# A minibinder against ribosomal protein S18-alanine N-acetyltransferase

Target sequence: MTTDSTELVWRDATSDDATAIALLERELFGSTAWPQEMVREELEGPYRAYTVIEHEGSIVAYGGVLSVGGDGDVQTIAVTESYRGRGLGKQLLHRLLRDAVALGATRVFLEVRADNPVAITLYERSGFEHIGVRRGYYQPDNIDALIMCNRTLQEASE

Starting binder sequence: MSNWSEKQKEAYKKIKEAFKKEKELAELIKQGSEEAVELFRETYEQLKEAKRQFIGGDLIVIQ

Computed backbone of the complex, before any changes:
């Protein structure tokens, strides 16, 4: 059961969303944002499921997961600033976990910036455990990535 | 893209190559190739390594 406003619309992303998502990426991340062609390739790529949340025809949040060979990977979750604090990030994460399971995942991995404790806490509360570190993974700012894995993948029906 | 660093330019070239390879391997996986699954995962790991030159996704889930 979603508790969203009746004006929030959840849908699968398509390659037609690449321009809008890339603009949001630019606003959020500047020169280190995913370029538009990279966004398009992710949206078109095999074994991926991308979701957008719209309000009044504009994308306000998006995320994507890849799942192949029984292993899933949460690639991105982003919520625009004016829509934060409403639980959309958590709801989107749970949708992505369900999508990964539908694509055959029995465990799901992610990388998260070591300097993002809010995201880390969300992942821990959602069943992810810390399993490793990739030093200096995020460039150009040279931030470590914490590697986390969720092996329980219980439906968010509870 | 003209204001990217040289590392970003090099990484993006690898990223495009990896996307192309994933599509080729996905066709082989549909045909039942177990070897292609392993190669896809290796290609995806290479893609993730190259993407480290670009910040994406996870930074703003709850903020």
């Amino acid at each position: 059961m979603t508790t969203d406003s009746t004006e929030l619309v959840w849908r699968d992303a398509t390659s037609d969303d690449a321009t809008a998502i890339a603009l949001l990426e630019r606003e959020l991340f500047g020169s280190t944002a995913w370029p538009q062609e990279m966004v398009r390739e992710e949206l078109e790529g095999p074994y991926r499921a991308y979701t957008v949340i719209e309000h009044e025809g504009s994308i306000v949040a998006y995320g994507g997961v890849l799942s192949v060979g029984g292993d899933g990977d949460v690639q991105t979750i982003a919520v625009t600033e004016s829509y934060r604090g409403r639980g959309l990030g958590k709801q989107l994460l749970h949708r992505l976990l369900r999508d990964a399971v539908a694509l055959g995942a029995t465990r799901v991995f992610l990388e998260v910036r070591a300097d993002n404790p809010v995201a880390i806490t969300l992942y821990e509360r959602s069943g992810f455990e810390h399993i490793g570190v990739r030093r200096g993974y995020y460039q150009p700012d040279n931030i470590d990535a914490l590697i986390m894995c969720n092996r329980t993948l219980q439906e968010a029906s509870e | 893209m003209s204001n990217w660093s040289e590392k970003q330019k090099e990484a993006y070239k690898k990223i495009k190559e990896a996307f192309k390879k994933e599509k080729e391997l996905a066709e082989l996986i549909k045909q039942g190739s177990e070897e292609a699954v392993e190669l896809f995962r290796e290609t995806y790991e290479q893609l993730k390594e190259a993407k480290r030159q670009f910040i994406g996704g996870d930074l703003i889930v709850i903020q």

The target was ribosomal protein S18-alanine N-acetyltransferase from Microbacteriaceae. The 63-residue binder laid helix 1 along target Met38, Glu41, Glu42 and Pro46 to Arg48. Helix 2 crossed the target strands bearing Leu66, Val68 and Asp73, and a tail loop reached target Phe29.

All structures were computed, and every verdict on binding came from a prediction, not a measurement. Each design was built on and compared with the best one so far, called the template.

## Helix 1 and the tail

Design 1 had tyrosine in place of Phe19, which lay against target Glu41 and Glu42, and arginine in place of Val61, which grazed target Ile77 and Val79. The modelled interaction got stronger, and this became the template. In a shifted pose, Tyr19 added contact with target Met38 and a hydrogen bond to Glu42. Arg61 formed a salt bridge with target Glu25, lay against Phe29 and Trp34, and paired backbones with Ile77. Either mutation could explain the gain.

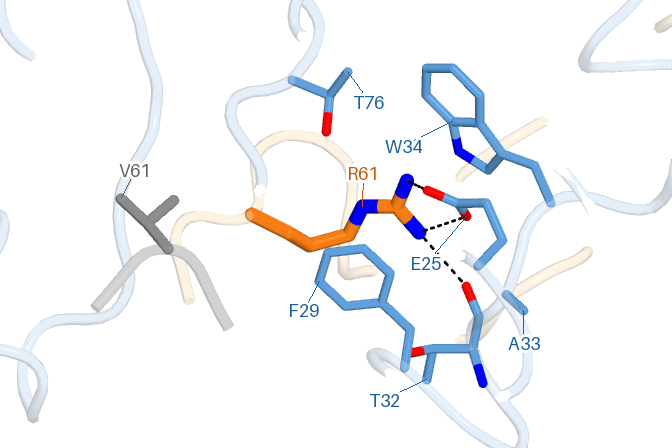
Arginine (orange) in place of Val61 (gray, old binder overlaid on the new pose), with target Glu25, Phe29 and Trp34 in blue. The close-ups each come from a single predicted structure, whose polar contacts are dashed; the text goes by what most predictions agree on, which may be fewer bonds.

## Helix 2 and its neighbors

Design 2 put tryptophan in place of Phe40, which nestled against target Pro46, Tyr47 and Val68, and phenylalanine in place of Gly56, a tail residue skimming target Gln139. By the model, it was less likely to bind. Trp40 met target Leu66 and Val68 but left Pro46 and Tyr47, while Phe56 touched target Gln139 and Pro140. The larger ring at 40 may have fitted poorly.

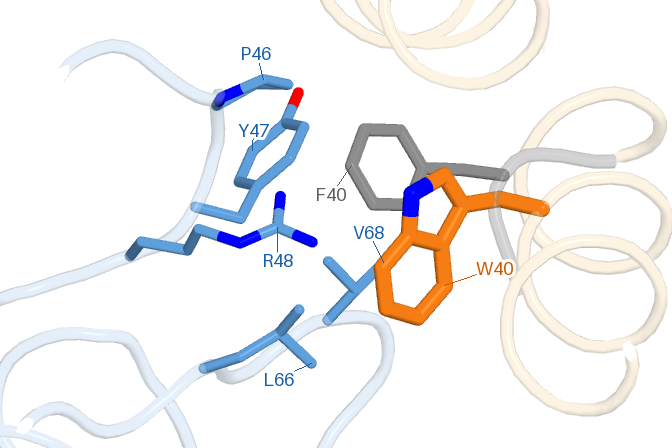
Tryptophan in place of Phe40, with target Pro46, Tyr47, Leu66 and Val68.

Design 3 combined valine in place of Phe40, on the same patch, with histidine in place of Tyr12, which touched target Glu37 and Met38 from helix 1. The modelled interaction weakened. Val40 reached only target Val68, and His12 had no lasting partner, suggesting that the smaller side chains buried too little surface.

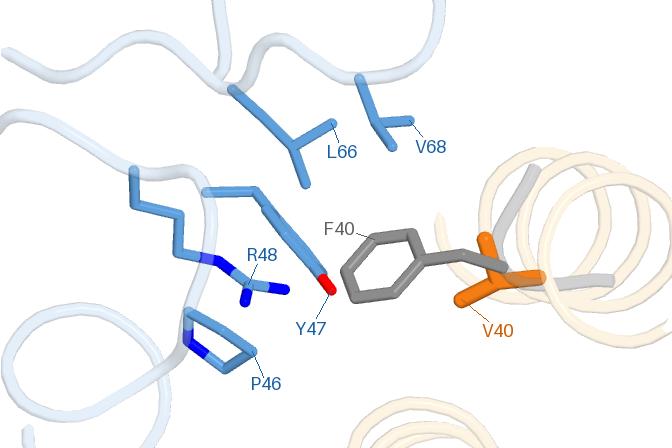
Valine in place of Phe40, beside target Pro46, Tyr47 and Val68.

Design 4 had tyrosine in place of Phe54, which rested on target Pro35 and Met38, and methionine in place of Leu59, a tail contact of target Tyr137. The predicted chance of binding hardly moved. Tyr54 kept the old partners, as a similar ring might, while Met59 only brushed the target.

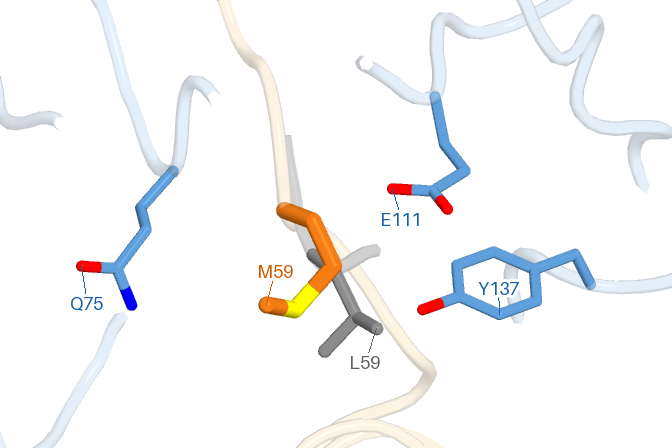
Methionine in place of Leu59, with target Gln75, Glu111 and Tyr137.

Design 5 placed leucine in place of Phe40, over the target's Pro46 patch, and tyrosine in place of Lys51, which touched target Met38 and formed a salt bridge with Glu42. The modelled interaction got much weaker. Leu40 lost target Pro46, Tyr51 lost the salt bridge, and binder Ile29 left target Tyr47. Both packing and charge pairing may have mattered.

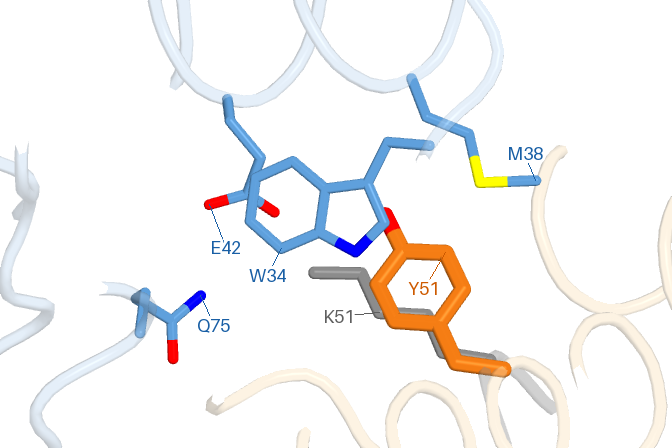
Tyrosine in place of Lys51, with target Trp34, Met38 and Glu42.

Design 6 carried lysine in place of Phe54, the ring on target Pro35 and Met38, and tryptophan in place of Gly56, near target Gln139. Binding became less likely, by the model. Lys54 held no steady contact and Trp56 merely grazed target Thr32, so a hydrophobic contact was apparently lost for little return.

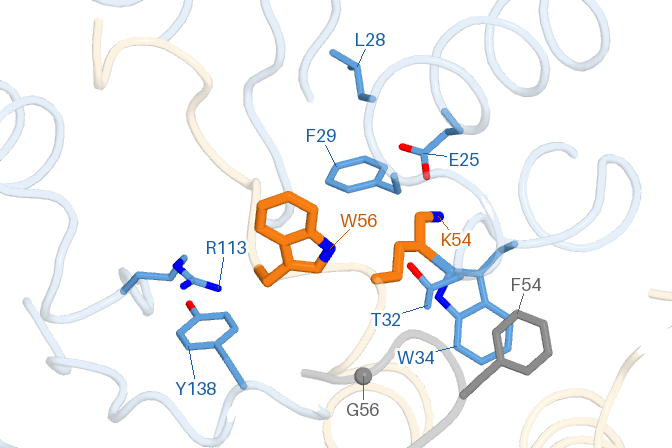
Lysine in place of Phe54 and tryptophan in place of Gly56, old binder overlaid, with target Phe29, Thr32 and Trp34.

## The acidic patch facing helix 1

Design 7 had glutamate in place of Tyr19, which touched target Met38, Glu41 and Glu42, and arginine in place of Lys23, the salt-bridge partner of target Glu41. The result was a weaker modelled interaction. Arg23 kept the bridge, but Glu19 lost the tyrosine's hydrogen bond and sat beside target Glu41, where like charges probably repelled.

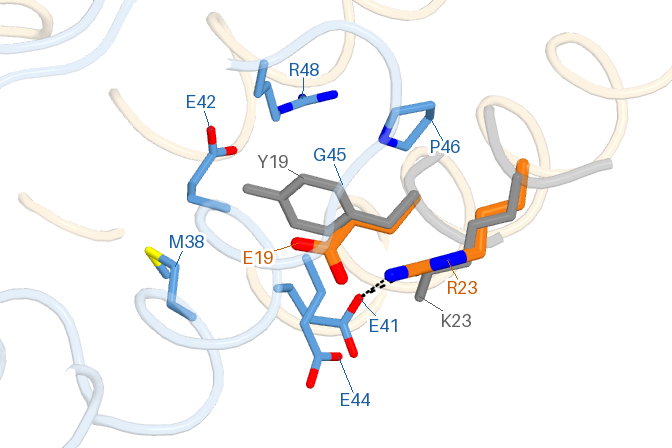
Glutamate in place of Tyr19 and arginine in place of Lys23, with target Met38, Glu41 and Glu42.

Design 8 set lysine in place of Tyr19, on that patch, and leucine in place of Ile60, which touched target Val74, Leu110 and Glu111 from the tail. The model rated it far less likely to bind. Lys19 paired with target Glu42, but left Met38 and approached the positive Arg48. Binder Lys23 lost its salt bridge, and Leu60 made only glancing contact. A complementary charge seemed a poor substitute for the ring.

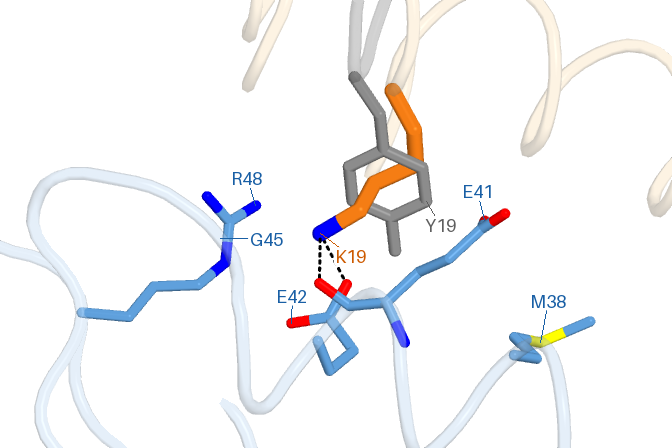
Lysine in place of Tyr19, with target Met38, Glu41, Glu42 and Arg48.

## The end of helix 2 and the tail

Design 9 had lysine in place of Arg52, which hydrogen-bonded to target Tyr137, and alanine in place of Gly56, near target Gln139. The modelled interaction stayed about level. Lys52 remained against target Tyr137 and traded the hydrogen bond for a salt bridge with Glu111, perhaps an even exchange. Ala56 stayed peripheral.

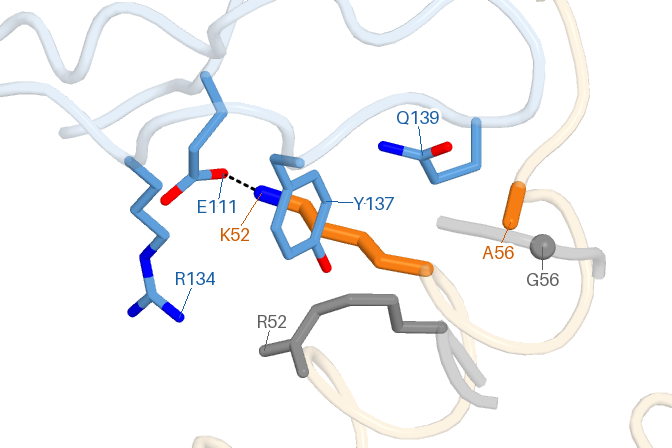
Lysine in place of Arg52 and alanine in place of Gly56, with target Glu111, Tyr137 and Gln139.

Design 10 paired tyrosine in place of Lys51, the partner of target Glu42, with phenylalanine in place of Asp58, which touched target Tyr138. It was about as likely to bind, by the model. Both new rings met target Trp34, and the Phe58 backbone hydrogen-bonded to target Tyr137. Either these contacts offset the lost salt bridge, or that bridge mattered little.

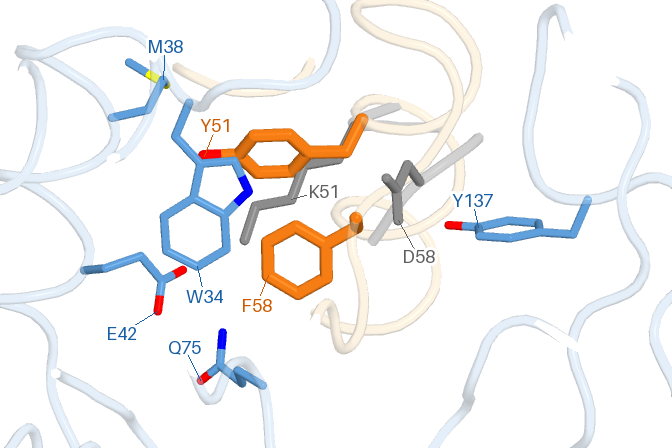
Tyrosine in place of Lys51 and phenylalanine in place of Asp58, old binder overlaid, with target Trp34, Met38 and Tyr137.

Design 11 had leucine in place of Ile60, which lay on target Val74, Leu110 and Glu111, and glutamate in place of Arg61, which engaged target Glu25, Phe29 and Trp34. Predicted binding was essentially unchanged. Yet neither new residue held a steady contact, so the contacts did not explain this result.

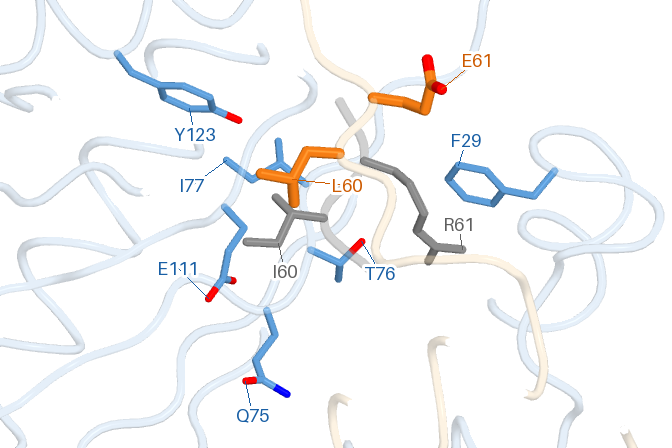
Leucine in place of Ile60 and glutamate in place of Arg61, old binder overlaid, with target Phe29, Ile77 and Glu111.

## The middle of helix 1

Design 12 put glutamate in place of Ile15, which leaned on target Met38, and glycine in place of Glu22, which formed a salt bridge with target Arg48. The modelled interaction got weaker. The pose shifted, the bridge vanished, and binder Tyr19 lost its hydrogen bond to target Glu42. Glu15 lay near target Glu41 and Glu42, so repulsion may have contributed too.

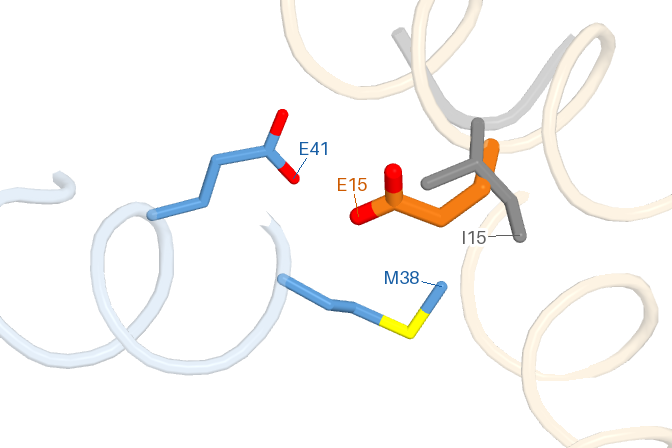
Glutamate in place of Ile15, with target Met38 and Glu41.

## Around the tail

Design 13 had tryptophan in place of Arg52, on target Tyr137, and tyrosine in place of Gln63, which touched target Phe29 and hydrogen-bonded to the Leu28 backbone. The model saw little difference in the likelihood of binding. Trp52 stayed on target Tyr137 and hydrogen-bonded to its backbone, while Tyr63 only skimmed target Ile77. The terminal contacts appeared dispensable.

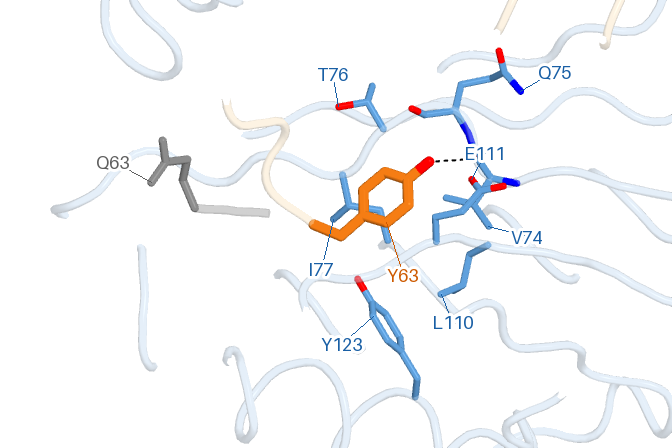
Tyrosine in place of Gln63, old binder overlaid, with target Thr76, Ile77 and Tyr123.

Design 14 had aspartate in place of Leu59, which touched target Tyr137, and alanine in place of Ile60, which touched target Val74, Leu110 and Glu111. By the model it was more likely to bind, and it became the template. Neither new residue made firm contact, so local contacts did not explain the gain. Elsewhere, binder Lys48 regained a salt bridge with target Asp73, and binder Arg41 hydrogen-bonded to the backbone of target Gly69. Both had also appeared in unimproved designs; perhaps the less bulky tail simply settled more easily.

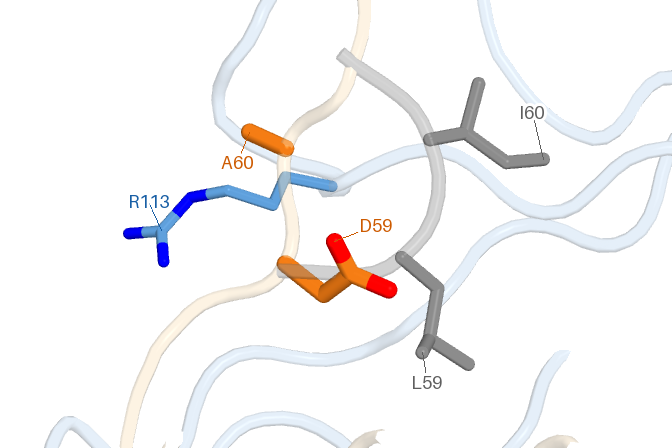
Aspartate in place of Leu59 and alanine in place of Ile60, old binder overlaid, with target Arg113.

## Along the target from Met38 to Arg48

Design 15 put histidine in place of both Tyr19, on target Met38, Glu41 and Glu42, and Arg61, the partner of target Glu25. The modelled interaction weakened sharply. In a shifted pose, His19 kept the hydrogen bond to target Glu42 but lost Met38. His61 paired backbones with target Ile77 and Val79 but lost Glu25 and Trp34. Hydrogen bonds apparently could not make up for the lost contacts.

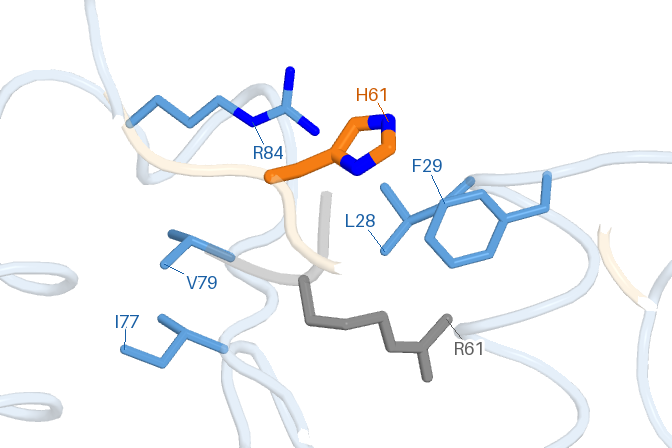
Histidine in place of Arg61, old binder overlaid, with target Phe29, Ile77 and Val79.

Design 16 had valine in place of Glu22, the partner of target Arg48, and asparagine in place of Lys30, which grazed target Tyr47 from helix 1. Binding became far less likely, by the model. Asn30 hydrogen-bonded to target Tyr47, but Val22 scarcely reached the target, and binder Tyr44 left target Asp73. The missing salt bridge was a plausible cause.

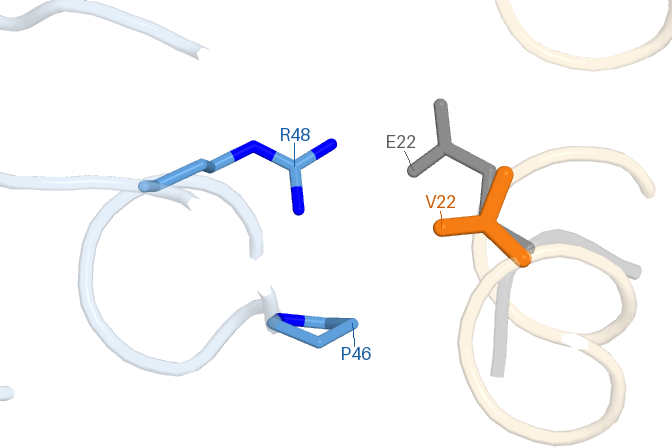
Valine in place of Glu22, with target Pro46 and Arg48.

Design 17 carried lysine in place of Tyr19 and asparagine in place of Lys51; both old residues touched target Met38 and Glu42. A much weaker modelled interaction followed. Lys19 again paired with target Glu42 close to the like-charged Arg48, and Asn51 touched only target Trp34. Uncovering target Met38 probably added to the cost.

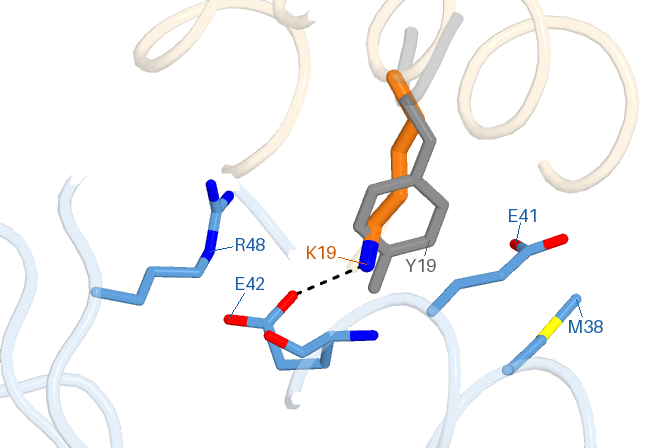
Lysine in place of Tyr19, beside target Met38, Glu42 and Arg48.

Design 18 had serine in place of Glu22, which paired with target Arg48, and valine in place of Lys30, near target Tyr47. The model judged it far less likely to bind. Ser22 only brushed target Pro46, and Val30 had no stable partner. This again implicated the salt bridge, although losing Lys30 may also have mattered.

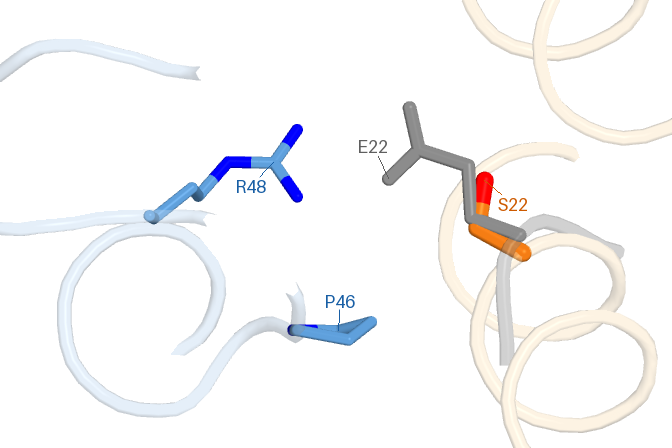
Serine in place of Glu22, with target Pro46 and Arg48.

## The whole interface

Design 14 was the best overall, with a confidently predicted interface and a stronger modelled interaction than the start. It carried forward Tyr19, Asp59, Ala60 and Arg61.

Final binder sequence: MSNWSEKQKEAYKKIKEAYKKEKELAELIKQGSEEAVELFRETYEQLKEAKRQFIGGDDARIQ

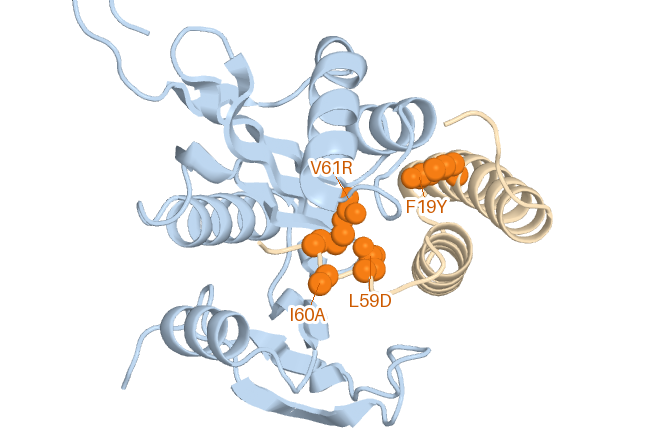
The final complex, with the target pale blue, the binder pale orange and side chains that differ from the start as orange spheres.

Because mutations came in pairs, the preferences at single positions remained inferences. On binder helix 1, the predictions favored tyrosine at 19, covering target Met38 while hydrogen-bonding to Glu42, and an acid at 22 facing target Arg48. Binder Tyr12 and Ile15 added cover for target Met38, and a positive residue at 23 paired with target Glu41.

On binder helix 2, they favored phenylalanine at 40, spanning target Pro46, Tyr47 and Val68, and an aromatic ring at 54 on target Pro35 and Met38. Binder Tyr44 and Lys48 engaged target Asp73 but were never varied, while position 52 tolerated change. In the tail, they preferred aspartate and alanine to bulky hydrophobic residues at 59 and 60. Binder Arg61 was well connected, though one design lost it without predicted cost.

The changes to avoid, by the model, were a charged residue or histidine at binder position 19, loss of the acid at 22, a larger or smaller residue at 40, lysine at 54, and new acids beside target Glu41 and Glu42.